The starting design is a nanobody directed at an ABM domain-containing protein.

Target sequence: MYARITHVKMTDVKAAVERINENKHLMTEMTGWISSRIVQVSDDEAMGIGFFQTKEDYEASEEQFGKIMGVMKDFMAGPPDVKSGNVLFHHEA

Starting nanobody: EVQLVESGGGLVQAGGSLRLSCAASGSISSDPLMGWYRQAPGKQRVVVASIRESGKTHYSNSVKGRFTISRDNAKNTVYLQMNSLKPEDTAVYYCWLIDGDWKVYWGQGTQVTVSS

Folding the sequences together gives this model.
């Protein structure tokens, strides 16, 4: 399991999330995509966490991720900080 | 590919002004978002200002009212007018561009030093 972690400064976090909700199909088009969460960490900051079956699936998702970020471009205040890595611990209820 | 060339940095006394410029060249898609980040020694890069092709702007709270971002769409050039400079504005200022295909480009950075 592999993850993408995205930290973005936003002009309007709630409006950006509404735009994503209107375009959720863009995520289902990524092969090996498992789930995503978007967390508001302050008034003007969001952190997205996306999970993939494999690192190869994550790498193949880059073009589609660009389209997803393009949907939110109107609400960005600057370049996102993107990190990625292996999921070392996974425990569900 | 996009190249960003920055200019206008330097040393200035507190209360002074500087104007930064960043010219973009190369293959730019439609509706680029352009702006400035800064990084003070030992600190994280933080947003300063951004401007859309439409002219819509955004400023961090720390610079609002003192800094003005503008752009010349014909030249793909963004400007940062920095007035009422304070020692806390001392940083490396980075120009950036987000292209329509969601690629991010960075300039080399230009040093701004504000002495008291």
């Amino acid at each position: 399991m592999y993850a993408r972690i995205t930290h973005v400064k936003m002009t309007d976090v709630k409006a950006a999330v509404e735009r994503i909700n209107e375009n959720k199909h863009l995520m289902t088009e990524m092969t090996g995509w498992i789930s995503s969460r978007i967390v508001q960490v302050s008034d003007d900051e969001a952190m997205g966490i996306g999970f993939f079956q494999t690192k190869e699936d994550y790498e193949a998702s880059e073009e589609q991720f660009g389209k997803i970020m393009g949907v939110m471009k109107d609400f960005m205040a600057g370049p996102p900080d993107v990190k990625s890595g292996n999921v070392l611990f996974h425990h569900e209820a | 590919e996009v190249q960003l060339v920055e200019s206008g940095g330097g040393l200035v006394q507190a209360g002074g002004s500087l104007r930064l410029s960043c010219a973009a060249s190369g293959s730019i898609s439609s509706d680029p978002l352009m702006g400035w980040y800064r990084q003070a020694p030992g600190k994280q890069r933080v947003v300063v200002a951004s401007i859309r092709e439409s002219g819509k702007t955004h400023y961090s709270n720390s610079v609002k009212g003192r800094f003005t971002i503008s752009r010349d769409n014909a030249k793909n050039t963004v400007y940062l007018q920095m007035n009422s400079l304070k020692p806390e504005d001392t940083a490396v200022y980075y120009c950036w561009l987000i292209d329509g295909d969601w690629k991010v480009y960075w300039g080399q950075g230009t040093q701004v030093t504000v002495s008291s």

Residues are numbered sequentially along each chain, not by an antibody scheme. Every structure and effect on binding here is a computed estimate, and none has been measured.

The nanobody sits over the end of a target helix and the loop that follows. Its Tyr37, Trp96, Ile98, Val104 and Trp106 gather around target Pro79, while its Trp102 lies against Gly66, Met69, Met76 and Pro80. In CDR2, Ser50 and Arg52 hydrogen-bond to the backbone of target Ala77 and Lys73 respectively, and His58 rests on target Thr11 and Ala77. In CDR1, Asp31 bonds to the backbone of target Lys73 but lies near the like-charged Asp74.

Each mutant is made from the running best and compared with it. Swaps always name binder residues.

## Mutant 1: positions 52 and 104

In this binder, swapping Arg52 to Asn and Val104 to Thr is predicted to leave binding about the same. Asn52 gives up the bond to the target's Lys73 backbone and only grazes Asp74. Thr104, similar in shape to valine, stays against target Pro79, though binder Tyr37 loses its backbone bond there. The starting design remains the running best.

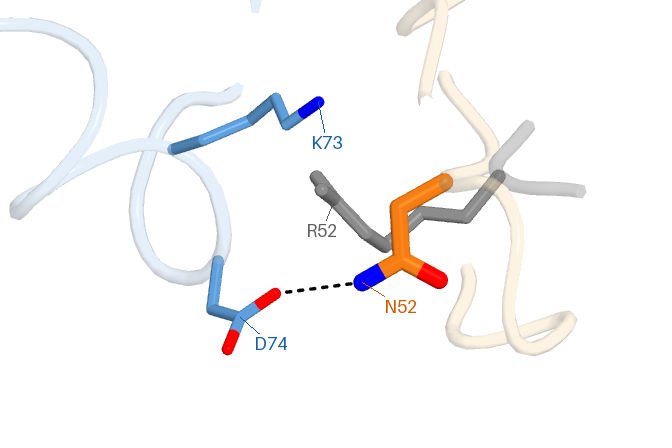
Arg52 to Asn near target Lys73 and Asp74, with the old side chain gray, the new one orange and target residues blue. Only one of the repeated predictions is pictured each time, with dashes for its possible hydrogen bonds; a bond that most other predictions lack is treated as absent in the text.

## Mutant 2: positions 32 and 98

When Pro32 to Ile and Ile98 to Leu are applied, predicted binding strengthens. Position 32 loses its faint touch on target Lys73, and position 98 shifts from target Pro79 to Pro80. Binder Leu33 settles onto target Ala77 and Gly78, while binder Asp31 and Tyr37 lose their backbone bonds. Better nonpolar packing may outweigh those losses. Both swaps are carried forward.

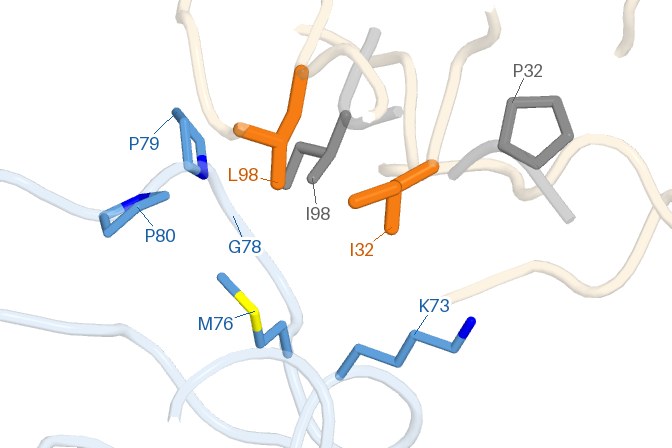
Ile98 to Leu and Pro32 to Ile, with target Lys73, Pro79 and Pro80.

## Mutant 3: positions 33 and 104

According to the prediction, the mutant with Leu33 to Arg and Val104 to Ala binds far worse than the running best. It has no reliable placement, so its contacts cannot be read. Arginine may sit poorly where leucine covered uncharged target Ala77 and Gly78, and alanine offers less surface to Pro79. Neither swap is kept.

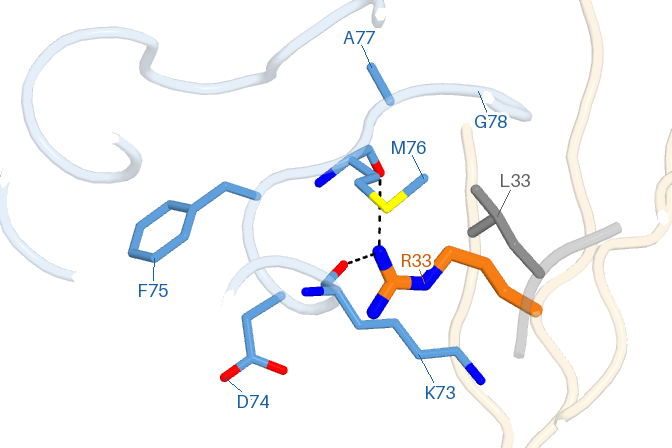
Leu33 to Arg beside the target stretch from Lys73 to Gly78.

## Mutant 4: positions 33 and 102

Swapping Leu33 to Ala and Trp102 to Phe is predicted to reduce binding sharply, leaving the docking uncertain. In the running best, Trp102 spans target Gly66, Met69, Gly70, Lys73 and Met76 and bonds to the Gly66 backbone. Phenylalanine is smaller and cannot donate that bond, a plausible cause, although position 33 shrinks too. Both swaps are dropped.

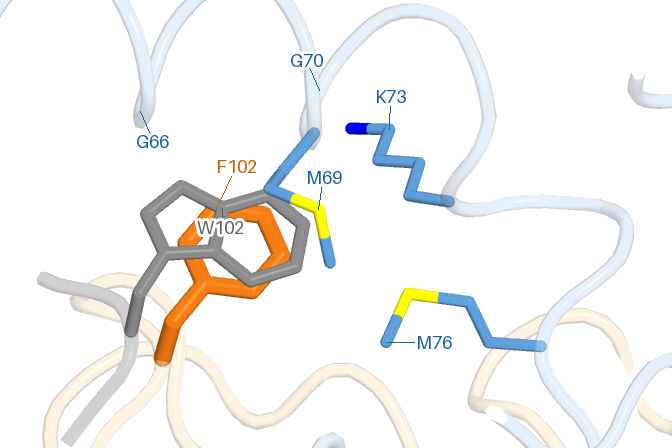
Trp102 to Phe, with target Gly66, Met69, Gly70, Lys73 and Met76.

## Mutant 5: positions 33, 96, 102 and 104

With Leu33 to Ile, Trp96 to Phe, Trp102 to Tyr and Val104 to Met, the modelled hold on the target weakens greatly. No dependable complex emerges. These swaps look conservative, but together they reshape the surface meeting both the target helix and the Ala77 to Pro79 loop segment. The running best stands.

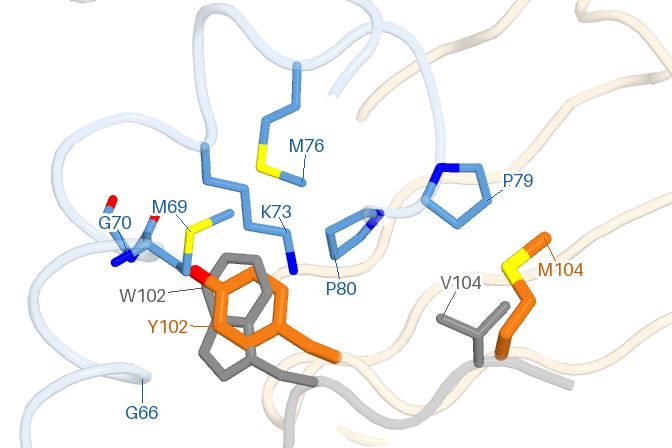
Trp102 to Tyr and Val104 to Met, near target Gly66, Met69, Pro79 and Pro80.

## Mutant 6: positions 33, 58, 98 and 104

The mutant with Leu33 to Ile, His58 to Asn, Leu98 to Ile and Val104 to Ala is predicted to bind far worse. Its position on the target is unresolved. All the original residues touch the target between Ala77 and Pro80, so shortening or rebranching them together may loosen that fit. None is kept.

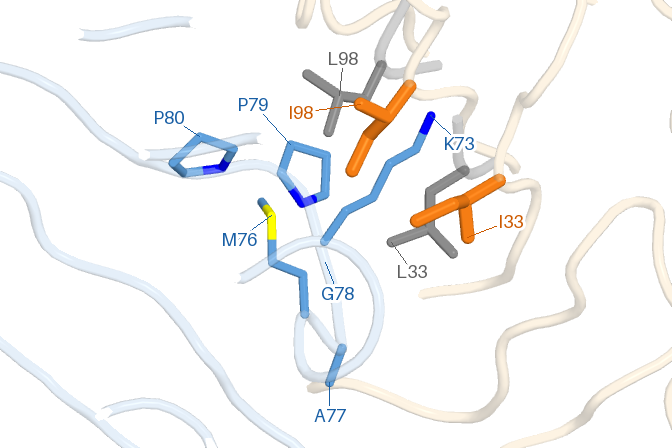
Leu33 to Ile and Leu98 to Ile along target Ala77 to Pro80.

## Mutant 7: positions 52, 58, 96 and 104

Here, Arg52 to His, His58 to Trp, Trp96 to Met and Val104 to Trp greatly reduce predicted binding, and no trustworthy arrangement is found. Arg52 had been bonding to the backbone of target Lys73, Asp74 and Met76. Its removal could matter, as could crowding by the new tryptophans, but the effects cannot be separated. The mutant is set aside.

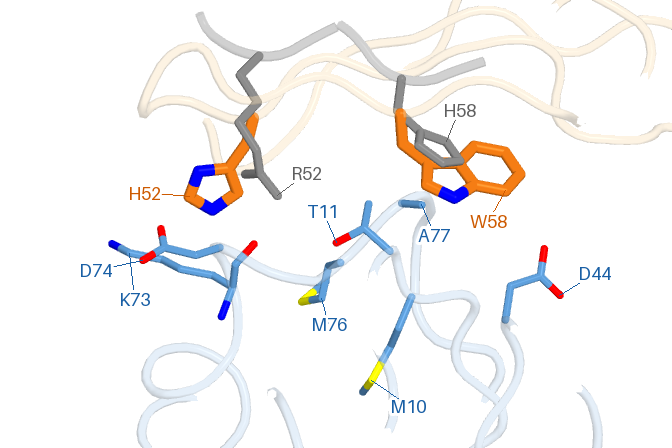
Arg52 to His and His58 to Trp, with target Thr11, Lys73, Asp74 and Ala77.

## Mutant 8: positions 33 and 96

When Leu33 to Trp and Trp96 to Asp are applied, binding is expected to weaken severely. The nanobody cannot be placed with confidence. Aspartate would bring a charge against target Gly78 and Pro79, with nothing to compensate it, and tryptophan may be too bulky beside Ala77. Both swaps are discarded.

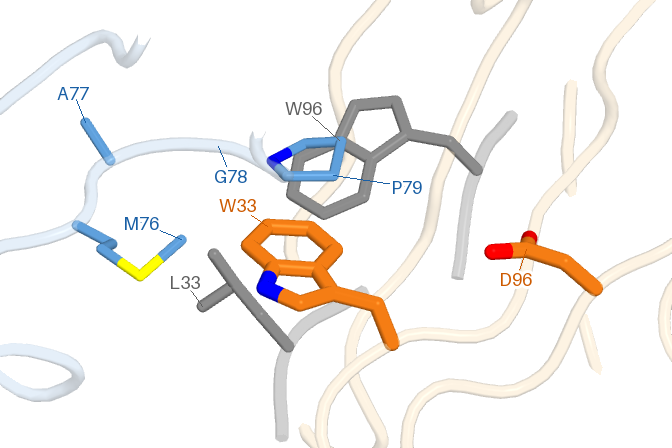
Leu33 to Trp and Trp96 to Asp beside target Met76 to Pro79.

## Mutant 9: positions 33 and 52

According to the prediction, the Leu33 to Ile and Arg52 to Lys mutant binds worse than the running best. Ile33 leaves target Ala77 and Gly78 for Lys73. Lys52 still touches target Asp74 but lacks arginine's backbone bonds. Binder Asp31 gains a salt bridge and a backbone bond with target Lys73, apparently too little compensation. Neither swap is kept.

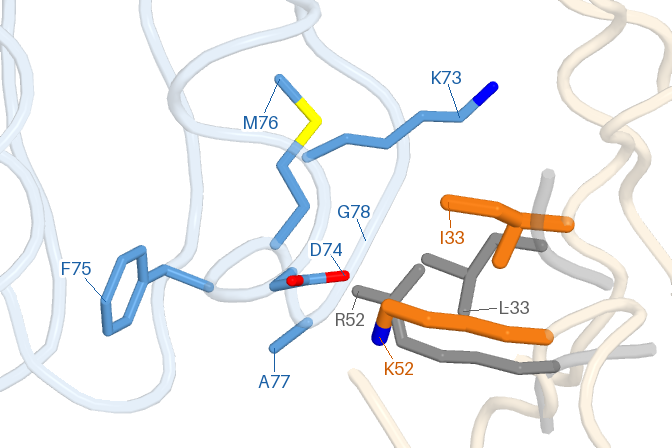
Arg52 to Lys and Leu33 to Ile, with target Lys73, Asp74, Ala77 and Gly78.

## Mutant 10: positions 58 and 104

Swapping His58 to Arg and Val104 to Ser cuts predicted binding heavily, and the binding geometry becomes uncertain. A flexible, charged chain replaces the ring against target Thr11 and Ala77, and a small polar group replaces the valine against Pro79. Either could erode packing. The running best is unchanged.

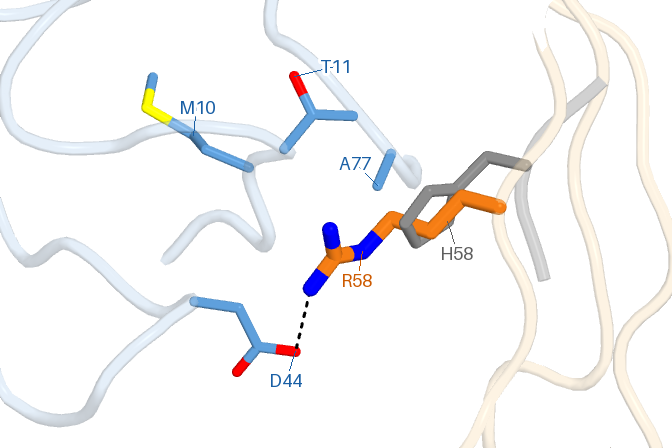
His58 to Arg near target Thr11, Asp44 and Ala77.

## Mutant 11: positions 52 and 104

With Arg52 to Asn and Val104 to Thr, binding should strengthen in the model. Asn52 keeps none of arginine's contacts, Thr104 stays on target Pro79, and binder Glu53 gains a salt bridge with target Lys73. Removing arginine may free that lysine to pair. The same swaps were neutral in mutant 1, so their value seems to depend on the Ile32 and Leu98 background. Both are carried forward.

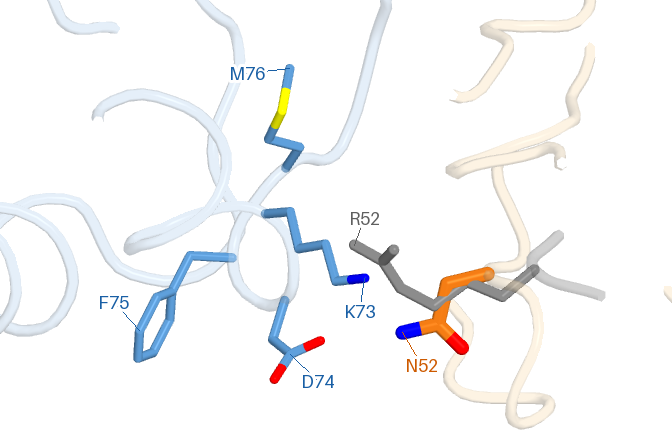
Arg52 to Asn beside target Lys73 to Met76.

## Mutant 12: positions 32 and 33

The Ile32 to Leu and Leu33 to Gly mutant is predicted to bind about as well as the running best. Position 32 loses a marginal touch on target Lys73, and position 33 lets go of Met76, Ala77 and Gly78. Other binder residues may compensate: Tyr37 reaches target Gly78, and Trp102 adds Lys73 and Pro80. Leu33 thus appears dispensable here, but neither swap is kept.

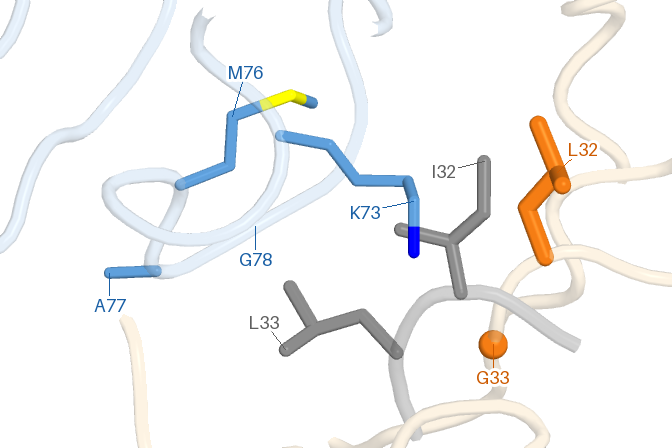
Leu33 to Gly and Ile32 to Leu, with target Lys73, Met76, Ala77 and Gly78.

## Mutant 13: positions 58 and 101

In this binder, His58 to Tyr and Asp101 to Lys boost predicted binding. Tyr58 retains target Thr11 and Ala77, extends to Lys9 and hydrogen-bonds to Asp44, a job suited to a ring tipped with a hydroxyl. Position 101 stays clear of the target. Tyrosine is the likelier contributor, though the charge reversal is not tested separately. Both swaps join the running best.

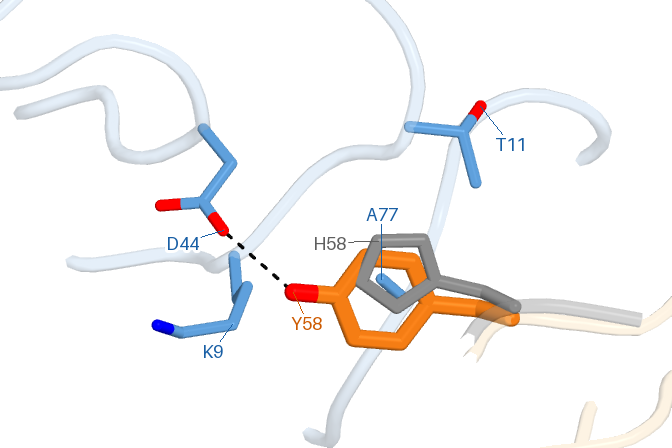
His58 to Tyr among target Lys9, Thr11, Asp44 and Ala77.

## Mutant 14: positions 50 and 58

When Ser50 to Val and Tyr58 to Trp are applied, predicted binding weakens greatly. Val50 touches target Ala77 but has no hydroxyl to bond to its backbone. Trp58 retains only target Thr11, losing Lys9, Ala77 and the Asp44 bond. Binder Lys56 also loses its bond to the target's Asp74 backbone. Added bulk seems a poor substitute for these polar links, and both swaps are dropped.

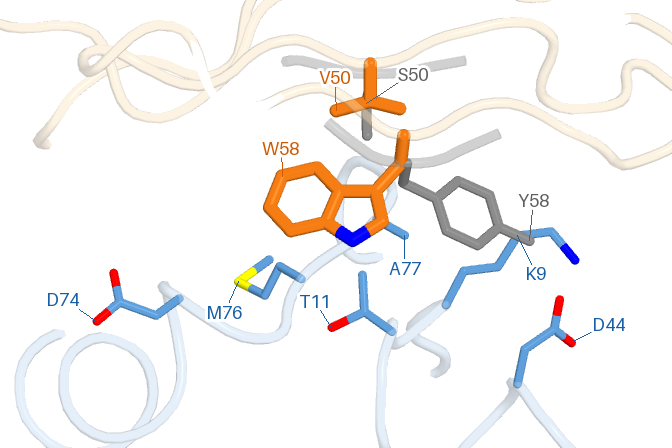
Tyr58 to Trp and Ser50 to Val, with target Lys9, Thr11, Asp44 and Ala77.

## Mutant 15: positions 30 and 34

According to the prediction, the Ser30 to Gly and Met34 to Glu mutant binds much like the running best. Neither position consistently touches the target before or after, which probably explains the indifference. The swaps are not retained.

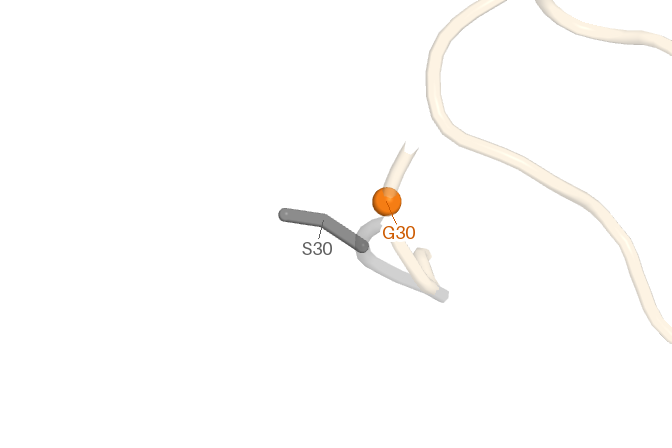
Ser30 to Gly, with no target residue near enough to be drawn.

## Mutant 16: positions 54 and 103

Swapping Ser54 to Asn and Lys103 to Arg makes little difference to predicted binding. Asn54 just brushes target Asp74, where serine had no lasting contact, and position 103 remains away from the interface. The running best stays.

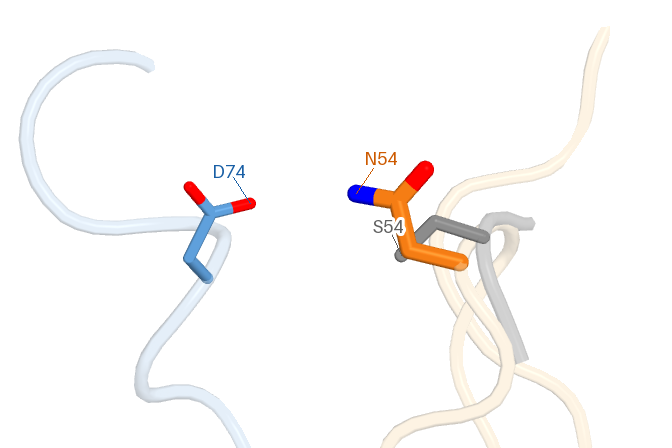
Ser54 to Asn near target Asp74.

## Mutant 17: positions 102 and 104

With Trp102 to Tyr and Thr104 to Phe, binding is expected to weaken markedly. Tyr102 lies against target Gly66 and Gly70, losing Met69, Lys73, Met76 and the Gly66 backbone bond. Phe104 adds target Pro80 to Pro79, and binder Ser50 rests against Ala77. Losing tryptophan's broad coverage is the likely cost, consistent with mutants 4 and 5, though no mutant changes it alone. Neither swap is kept.

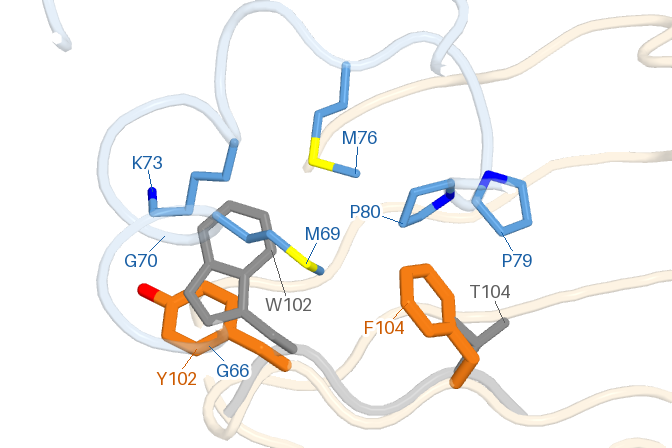
Trp102 to Tyr and Thr104 to Phe near target Gly66, Met69, Met76 and Pro79, with the old binder laid onto the new pose.

## Mutant 18: positions 31, 54, 57 and 96

The mutant with Asp31 to Ile, Ser54 to Asn, Thr57 to Ile and Trp96 to Val is predicted to bind better than the running best. Positions 31 and 57 make no lasting target contact before or after. Val96 keeps target Pro79 but releases Gly78. Asn54 now bonds to target Asp74, binder Asn52 bonds to its side chain and backbone, and binder Ile32 meets target Lys73. Binder Lys56 loses its Asp74 backbone bond, and Trp106 leaves Pro79.

Asn54 brought no gain in mutant 16, so the accompanying swaps may let the binder settle where both asparagines can reach. All four are carried forward.

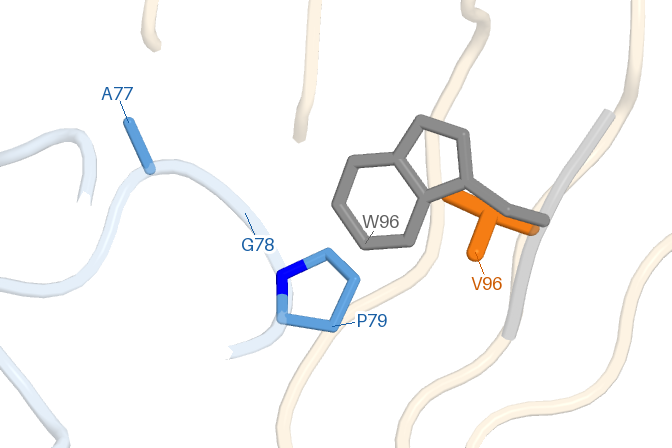
Trp96 to Val beside target Ala77, Gly78 and Pro79.

## The resulting design

Mutant 18 is the overall best, with a confidently modelled interface and far better predicted binding than the start.

Final sequence: EVQLVESGGGLVQAGGSLRLSCAASGSISSIILMGWYRQAPGKQRVVVASINENGKIYYSNSVKGRFTISRDNAKNTVYLQMNSLKPEDTAVYYCVLLDGKWKTYWGQGTQVTVSS

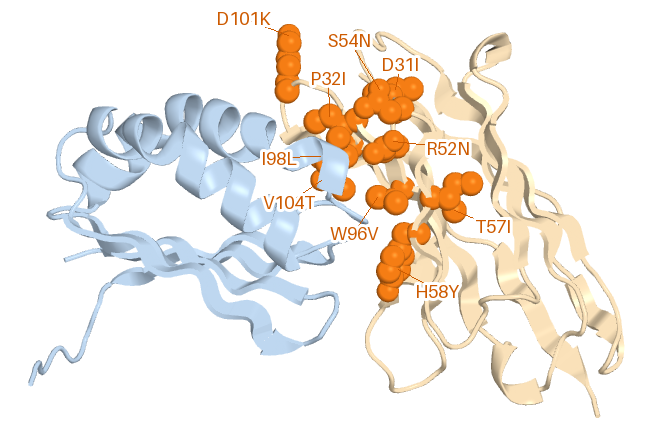
The final complex, with the target pale blue, the binder pale orange and side chains that differ from the start as orange spheres.

The predictions favor a snug, uncharged surface around the target's Gly78, Pro79 and Pro80, supplied by binder Leu33, Tyr37, Val96, Leu98 and Thr104. Medium-sized side chains suffice at 96, 98 and 104. Against the target helix, they favor tryptophan at binder position 102, with its broad ring and its bond to the Gly66 backbone.

Around that core, they favor well-placed polar groups: binder Ser50 for the target's Ala77 backbone, Glu53 for Lys73, Asn52 and Asn54 for Asp74, and Tyr58 for Asp44 and the Lys9 and Thr11 surface.

They argue against smaller aromatics at 102, charges at 33 or 96, tryptophan or arginine at 58, and losing the hydroxyl at 50. Each of these warnings comes from combined swaps, so it is an inference about predicted binding that may shift with the surrounding residues.